# Reshaping a Minibinder Against a DUF503 Domain-Containing Protein

The starting design was a helical minibinder of 71 residues that laid its first two helices across the β-strands of its target, a DUF503 domain-containing protein from Desulfovibrionaceae. Every structure and binding outcome described here was computed rather than measured.

Target sequence: MSGTARITRHRPGGKAASATGSKRACRRMKRKHIHMTMFMAVLTVEFSLHGNDNLKAKRRVANSLKQKTRNKFNVAIAEAGTENSLSRLRLAVVSISNSEGHLRSRMDKCALMMEAVCPEEMVDSQVEIYAAD

Starting design: DDDEDAARRAEQFAEVLRRQLERARRRGGGSRRERRRIRRLFLIVIDAFAGPDARAAHRILKRSYRRYFAR

From helix 1, the binder's Phe13 rested against target Met40, Val94, Ser95 and Ile96, while its Gln20 and Arg23 hydrogen-bonded to the backbone at the target's C-terminal end. From helix 2, Leu41, Ile44, Val45, Ala48 and Phe49 covered a largely nonpolar strand surface, and Arg37 formed a salt bridge with target Glu128.

## Step 1: Phe13 to Tyr and Tyr68 to Leu

Replacing the binder's Phe13 with Tyr and Tyr68 with Leu made it bind better in the prediction, giving a new best design so far. Tyr13 kept the old ring's contacts and added hydrogen bonds to the backbone of target Val94 and Ser95. Position 68, in helix 3, had no lasting target contact with either side chain. Because the replacements came together, this step could credit neither alone.

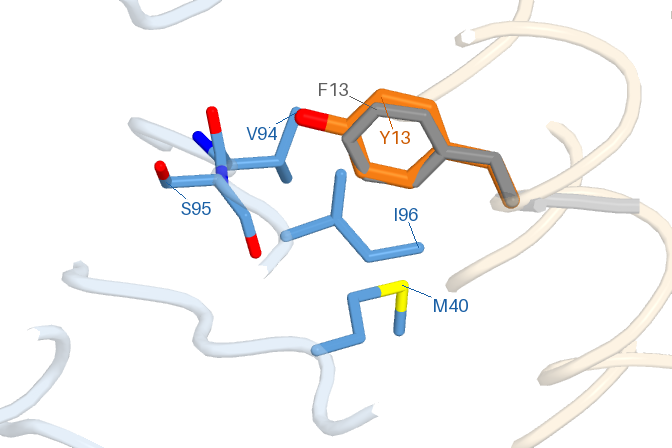
Phe13 to Tyr, with the old side chain in gray, the new one in orange, and target Met40, Val94, Ser95 and Ile96 in blue. The close-ups each come from a single predicted structure, whose polar contacts are dashed; the discussion ignores those that don't recur across predictions.

## Step 2: Arg9 to Thr and Glu34 to Leu

Modelled binding moved upward after Arg9 to Thr and Glu34 to Leu, and both were kept. In helix 1, Arg9 had grazed target Asn74, whereas Thr9 grazed target Ile96. Position 34, in helix 2, stayed off the interface. These faint contacts did not explain the gain.

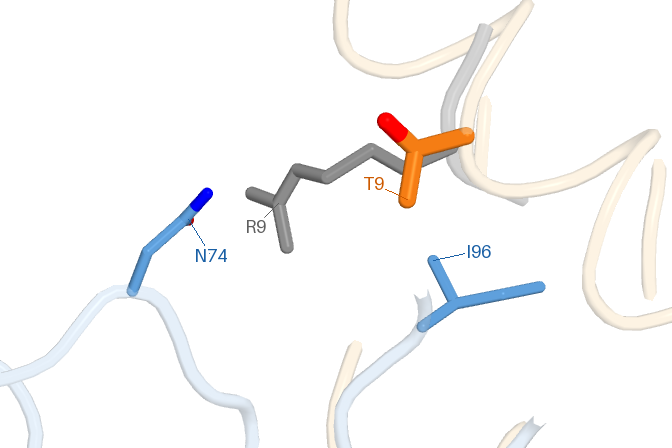
Arg9 to Thr, with target Asn74 and Ile96.

## Step 3: Asp5 to Glu and Arg35 to Glu

Against the best design so far, Asp5 to Glu and Arg35 to Glu were predicted to leave binding about the same, and neither was kept. Neither position engaged the target steadily before or after, which may explain why even a charge reversal mattered little.

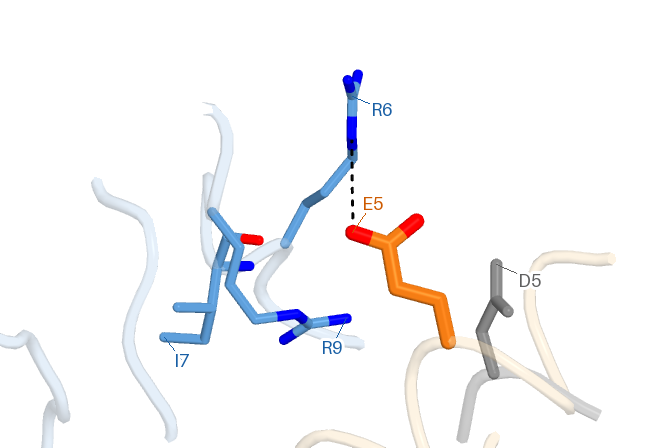
Asp5 to Glu, with target Arg6, Ile7 and Arg9.

## Step 4: Arg23 to Trp and Leu41 to Ala

Arg23 to Trp and Leu41 to Ala made the design bind far worse in the model, and were discarded. Arg23 had hydrogen-bonded to the backbone of target Ala131, Ala132 and Asp133, but Trp23 only brushed target Ser2, Gly3 and Thr4. Leu41 had covered target Val42 and Tyr130, of which the shorter Ala reached only Tyr130. The lost hydrogen bonds, the thinner nonpolar packing, or both could have been responsible.

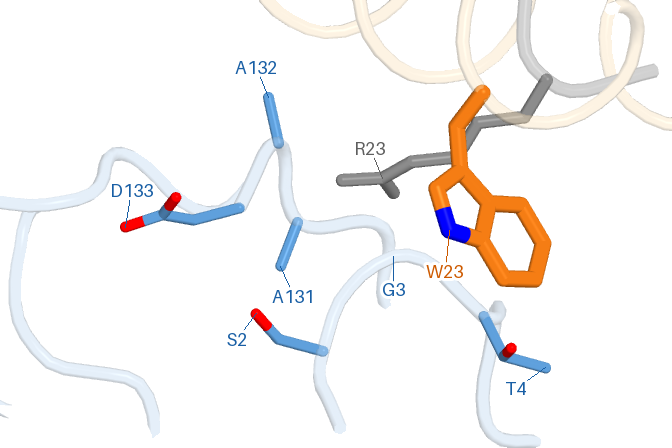
Arg23 to Trp, with target Ser2, Gly3, Thr4, Ala131, Ala132 and Asp133.

## Step 5: Gln12 to Gly and Arg27 to Ala

Computed binding moved neither up nor down appreciably after Gln12 to Gly and Arg27 to Ala, so the best design so far stood. In helix 1, Gln12 had leaned on target Ile96, which Gly scarcely reached, while position 27 had no steady partner. The glutamine's contact therefore appeared dispensable.

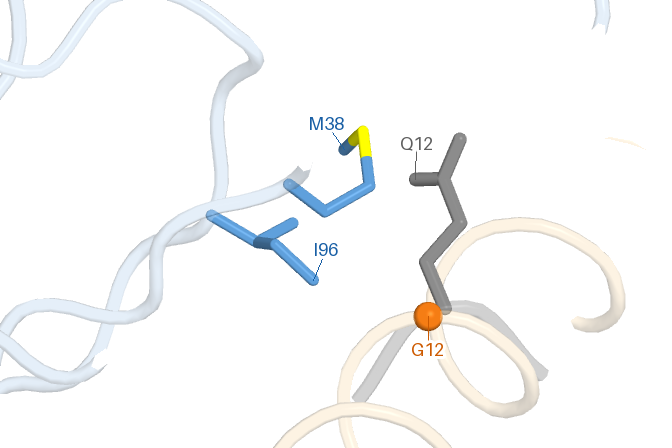
Gln12 to Gly, with target Met38 and Ile96.

## Step 6: Ile38 to Gln and Val45 to Leu

Ile38 to Gln and Val45 to Leu, both in helix 2, were predicted to give a far poorer binder and were dropped. Position 45 still met target Val94, and position 38 remained off the interface, yet the pose shifted. Binder Val16 lost target Met38 and Tyr130, and binder Arg37 traded its salt bridge with target Glu128 for contact with target Tyr130. A polar Gln38 might have disturbed the binder's own packing, but the two effects were not separated.

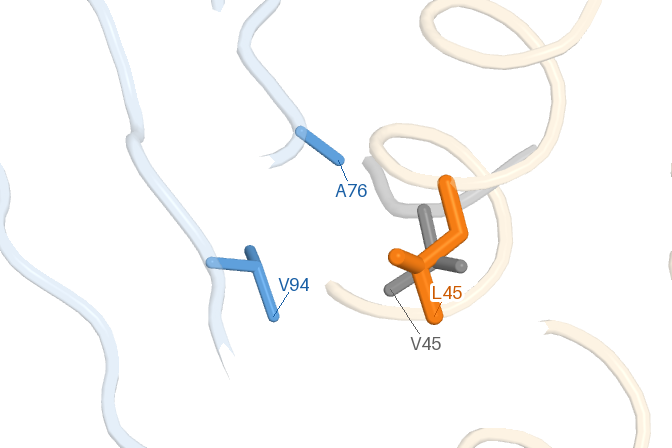
Val45 to Leu, with target Ala76 and Val94 and the old binder superimposed on the new pose.

## Step 7: Gln20 to Phe and Ala48 to Asp

Gln20 to Phe and Ala48 to Asp made predicted binding far worse, and neither was retained. Phe20 spread over target Met40, Tyr130, Ala131 and Ala132 but lacked glutamine's hydrogen bond to the Ala131 backbone. Ala48 had nestled against target Ala76 and Ile77; Asp48 gained a salt bridge with target Arg70 and a hydrogen bond to the Ile77 backbone.

The pose shifted as well, and binder Tyr13 lost its contact with target Met40 and its hydrogen bond to target Ser95. The new contacts apparently came at the expense of the overall fit.

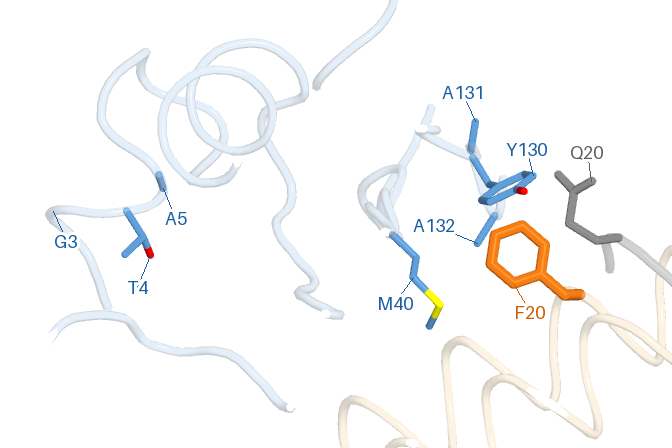
Gln20 to Phe, with target Gly3, Thr4, Ala5, Met40, Tyr130, Ala131 and Ala132.

## Step 8: Tyr13 to Phe

Modelled binding stayed about level after Tyr13 to Phe, and Tyr remained in place. Phe covered the same target residues without the hydrogen bonds to the Val94 and Ser95 backbone. The hydroxyl thus seemed to add little, and the gain in step 1 could not simply be assigned to it.

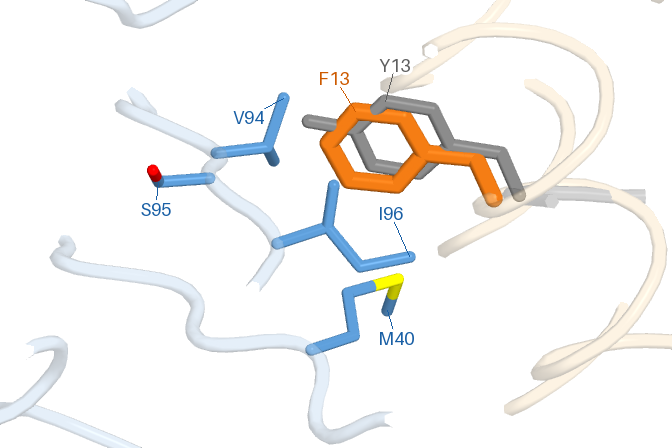
Tyr13 to Phe, with target Met40, Val94, Ser95 and Ile96.

## Step 9: Arg40 to Glu

Arg40 to Glu was predicted to yield a better binder, which became the best design so far. Neither side chain at this helix 2 position touched the target steadily, so contacts offered no explanation. An acidic residue may have eased repulsion within this arginine-rich helix.

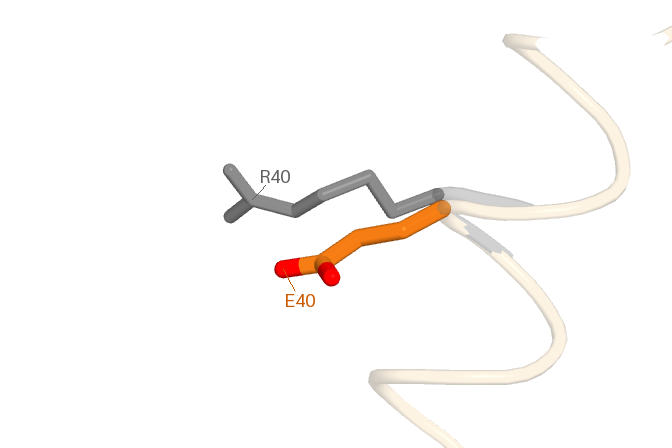
Arg40 to Glu, with no target residue near enough to be drawn.

## Step 10: Arg27 to Ala and Gly51 to Asp

With Arg27 to Ala and Gly51 to Asp, the design bound much as before in the model, and the pair was set aside. Ala27 gave up a glancing contact with target Met1, and loop position 51 had no steady partner in either form. Binder Phe49 also lost contact with target Ala76, at no evident cost.

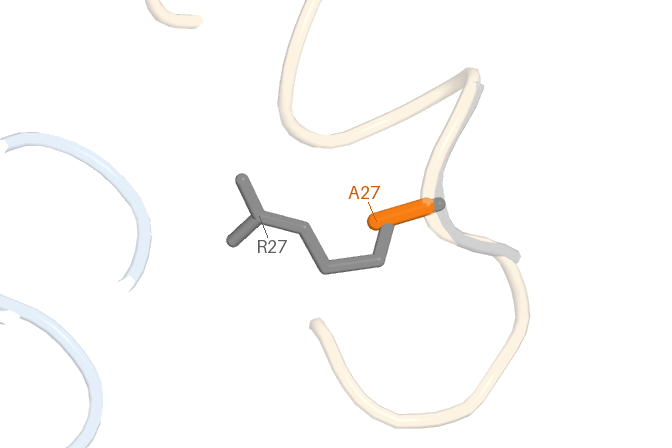
Arg27 to Ala, with the old binder superimposed on the new pose and no target residue near enough to be drawn.

## Step 11: Tyr13 to Phe and Arg27 to Ala

Computed binding hardly moved after Tyr13 to Phe and Arg27 to Ala, and neither was adopted. The ring at position 13 kept its packing while shedding its hydrogen bonds, and position 27 no longer brushed target Met1. Losses tolerated in separate steps were also tolerated together.

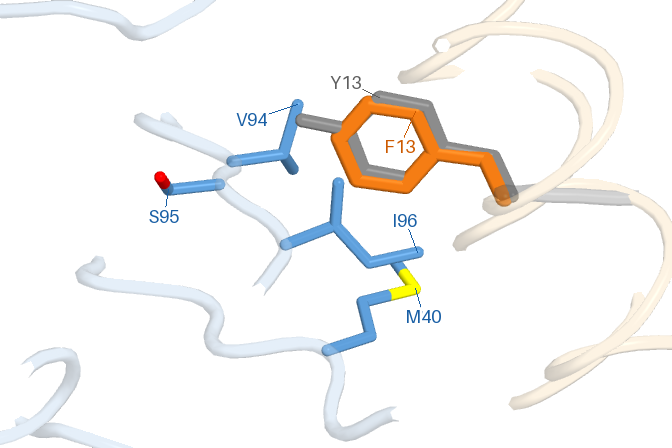
Tyr13 to Phe, with target Met40, Val94, Ser95 and Ile96.

## Step 12: Gln20 to Ser and Arg27 to Tyr

Gln20 to Ser and Arg27 to Tyr were predicted to leave a poorer binder and were rejected. Gln20 had lain against target Tyr130 and hydrogen-bonded to the Ala131 backbone, whereas Ser20 only skimmed those residues and target Thr4. Tyr27 found no steady partner. As in step 7, the decline coincided with the loss of that hydrogen bond, suggesting that glutamine's reach and polarity both mattered, although neither step isolated it.

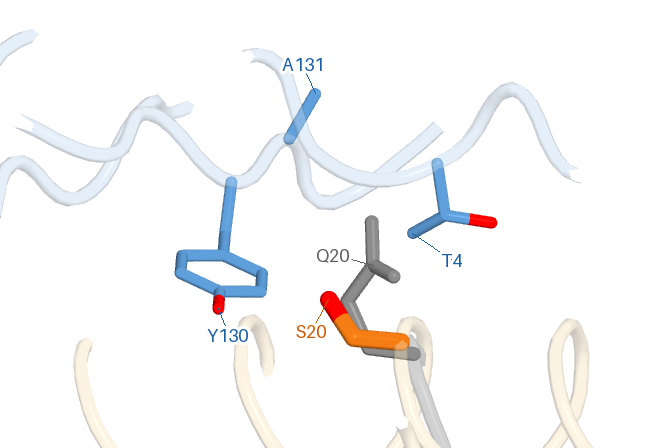
Gln20 to Ser, with target Thr4, Tyr130 and Ala131.

## Step 13: Leu41 to Phe

Leu41 to Phe made the design bind far worse in the prediction, so Leu stayed. Phe41 still met target Val42 and Tyr130, but binder Gln12, Ala48 and Phe49 lost their contacts with target Ile96, Ile77 and Ala76, respectively. The larger, rigid ring probably kept the helices from settling against the strands.

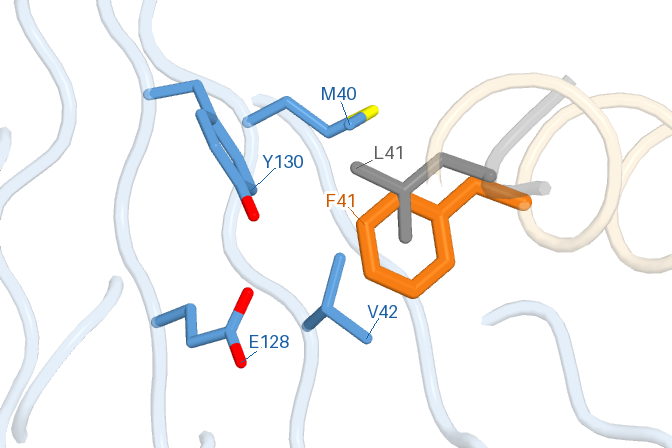
Leu41 to Phe, with target Met40, Val42, Glu128 and Tyr130.

## Step 14: Gln12 to Gly and Arg27 to Ala

Gln12 to Gly and Arg27 to Ala, now made in the design carrying Glu40, moved modelled binding neither up nor down to any clear degree and were not kept. Contact with target Ile96 faded at position 12, and the light touch on target Met1 vanished at position 27. Both again appeared peripheral.

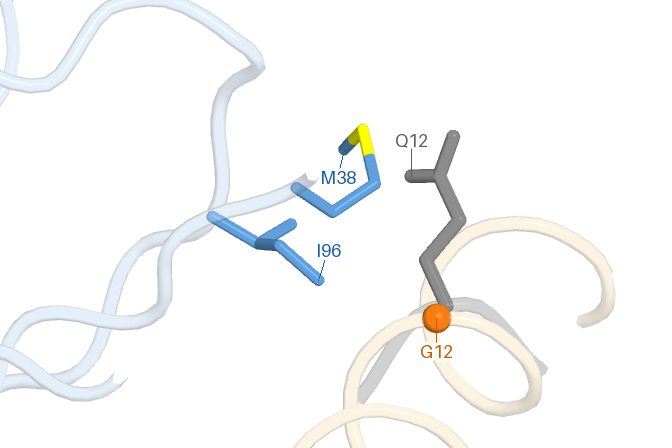
Gln12 to Gly, with target Met38 and Ile96.

## Step 15: Gly30 to Arg and Val45 to Leu

Gly30 to Arg and Val45 to Leu were predicted to produce a better binder, and both were carried forward. Leu45 kept valine's contact with target Val94, while binder Leu41 gained target Met40 and binder Gln12 lost target Ile96. Position 30 stayed off the interface, though replacing a flexible glycine may have steadied helix 2.

Leu45 was therefore not harmful in every setting. This cast suspicion on Gln38 in step 6, although the two designs also differed at positions 30 and 40.

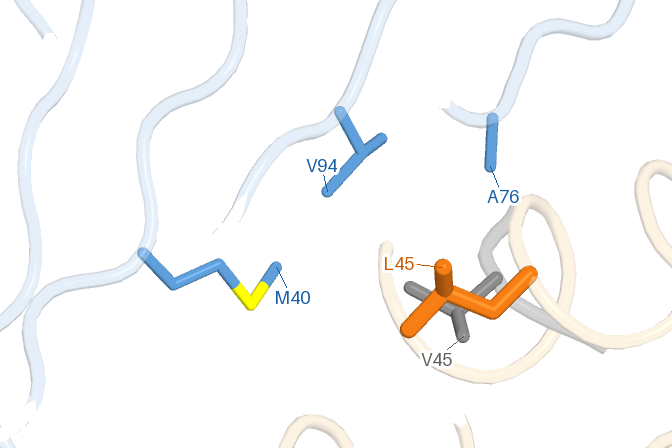
Val45 to Leu, with target Met40, Ala76 and Val94.

## Step 16: Ala48 to Leu and Phe49 to Val

Ala48 to Leu and Phe49 to Val made computed binding far worse and were discarded. Leu48 reached target Ala78 and Val94 in addition to Ala76 and Ile77, but Val49 lost phenylalanine's contact with target Ala76. Binder Leu45 gained target Met40, while binder Asp47 lost target Ala78. Crowding at position 48 would fit both this result and step 7, although the smaller residue at 49 could also have contributed.

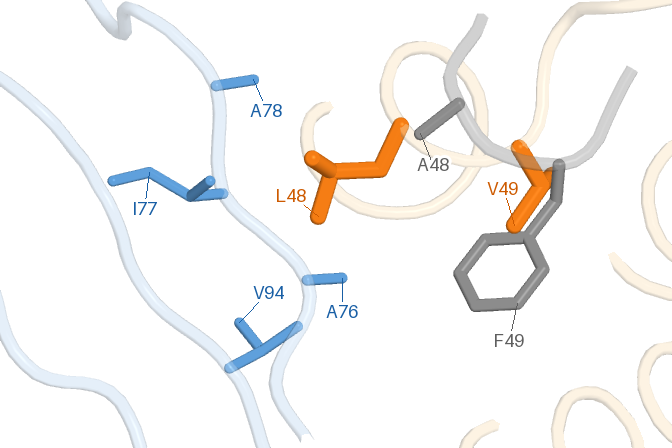
Ala48 to Leu and Phe49 to Val, with target Ala76, Ile77, Ala78 and Val94.

## The resulting design

The best design overall came from step 15 and carried Arg9 to Thr, Phe13 to Tyr, Gly30 to Arg, Glu34 to Leu, Arg40 to Glu, Val45 to Leu and Tyr68 to Leu. It was predicted to bind far better than the starting design, with a confidently modelled interface.

Final design: DDDEDAARTAEQYAEVLRRQLERARRRGGRSRRLRRRIRELFLILIDAFAGPDARAAHRILKRSYRRLFAR

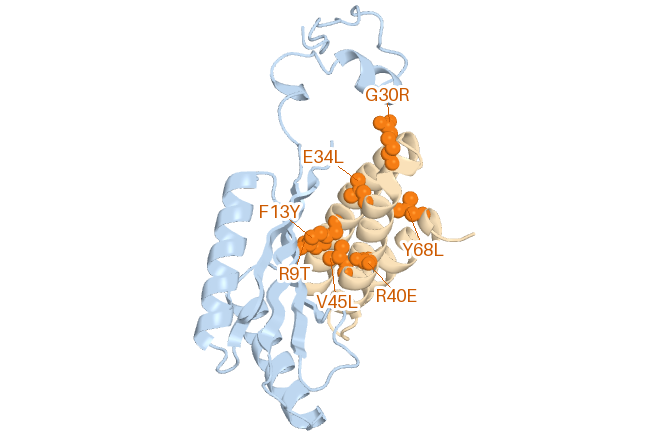
The whole final complex, with the target in pale blue, the binder in pale orange, and side chains that differ from the start as orange spheres.

## What this target wants from a binder

The predictions favored closely fitted nonpolar side chains over the target's strands. At binder position 13, Tyr and Phe served about equally against target Met40 and Val94 to Ile96. Position 41 favored Leu against target Val42 and Tyr130, position 45 accommodated Val or Leu against target Val94, and position 48 appeared to suit a small Ala. Binder Val16, Leu17 and Ile44 extended this face but were never varied.

At the polar edge, the favored designs kept Gln20 and Arg23, long side chains that hydrogen-bonded to the target's C-terminal backbone, and Arg37, which paired with target Glu128. Binder positions 12 and 27 tolerated small residues, and Glu40 improved predicted binding without any steady target contact.

The clearest replacement to avoid was Leu41 to Phe. With less certainty, since they came in pairs, the predictions also disfavored Ala at 41, Trp at 23, Phe or Ser at 20, Asp or Leu at 48, Val at 49 and Gln at 38. Overall, they favored preserving the seating of both helices over adding contacts at any one position.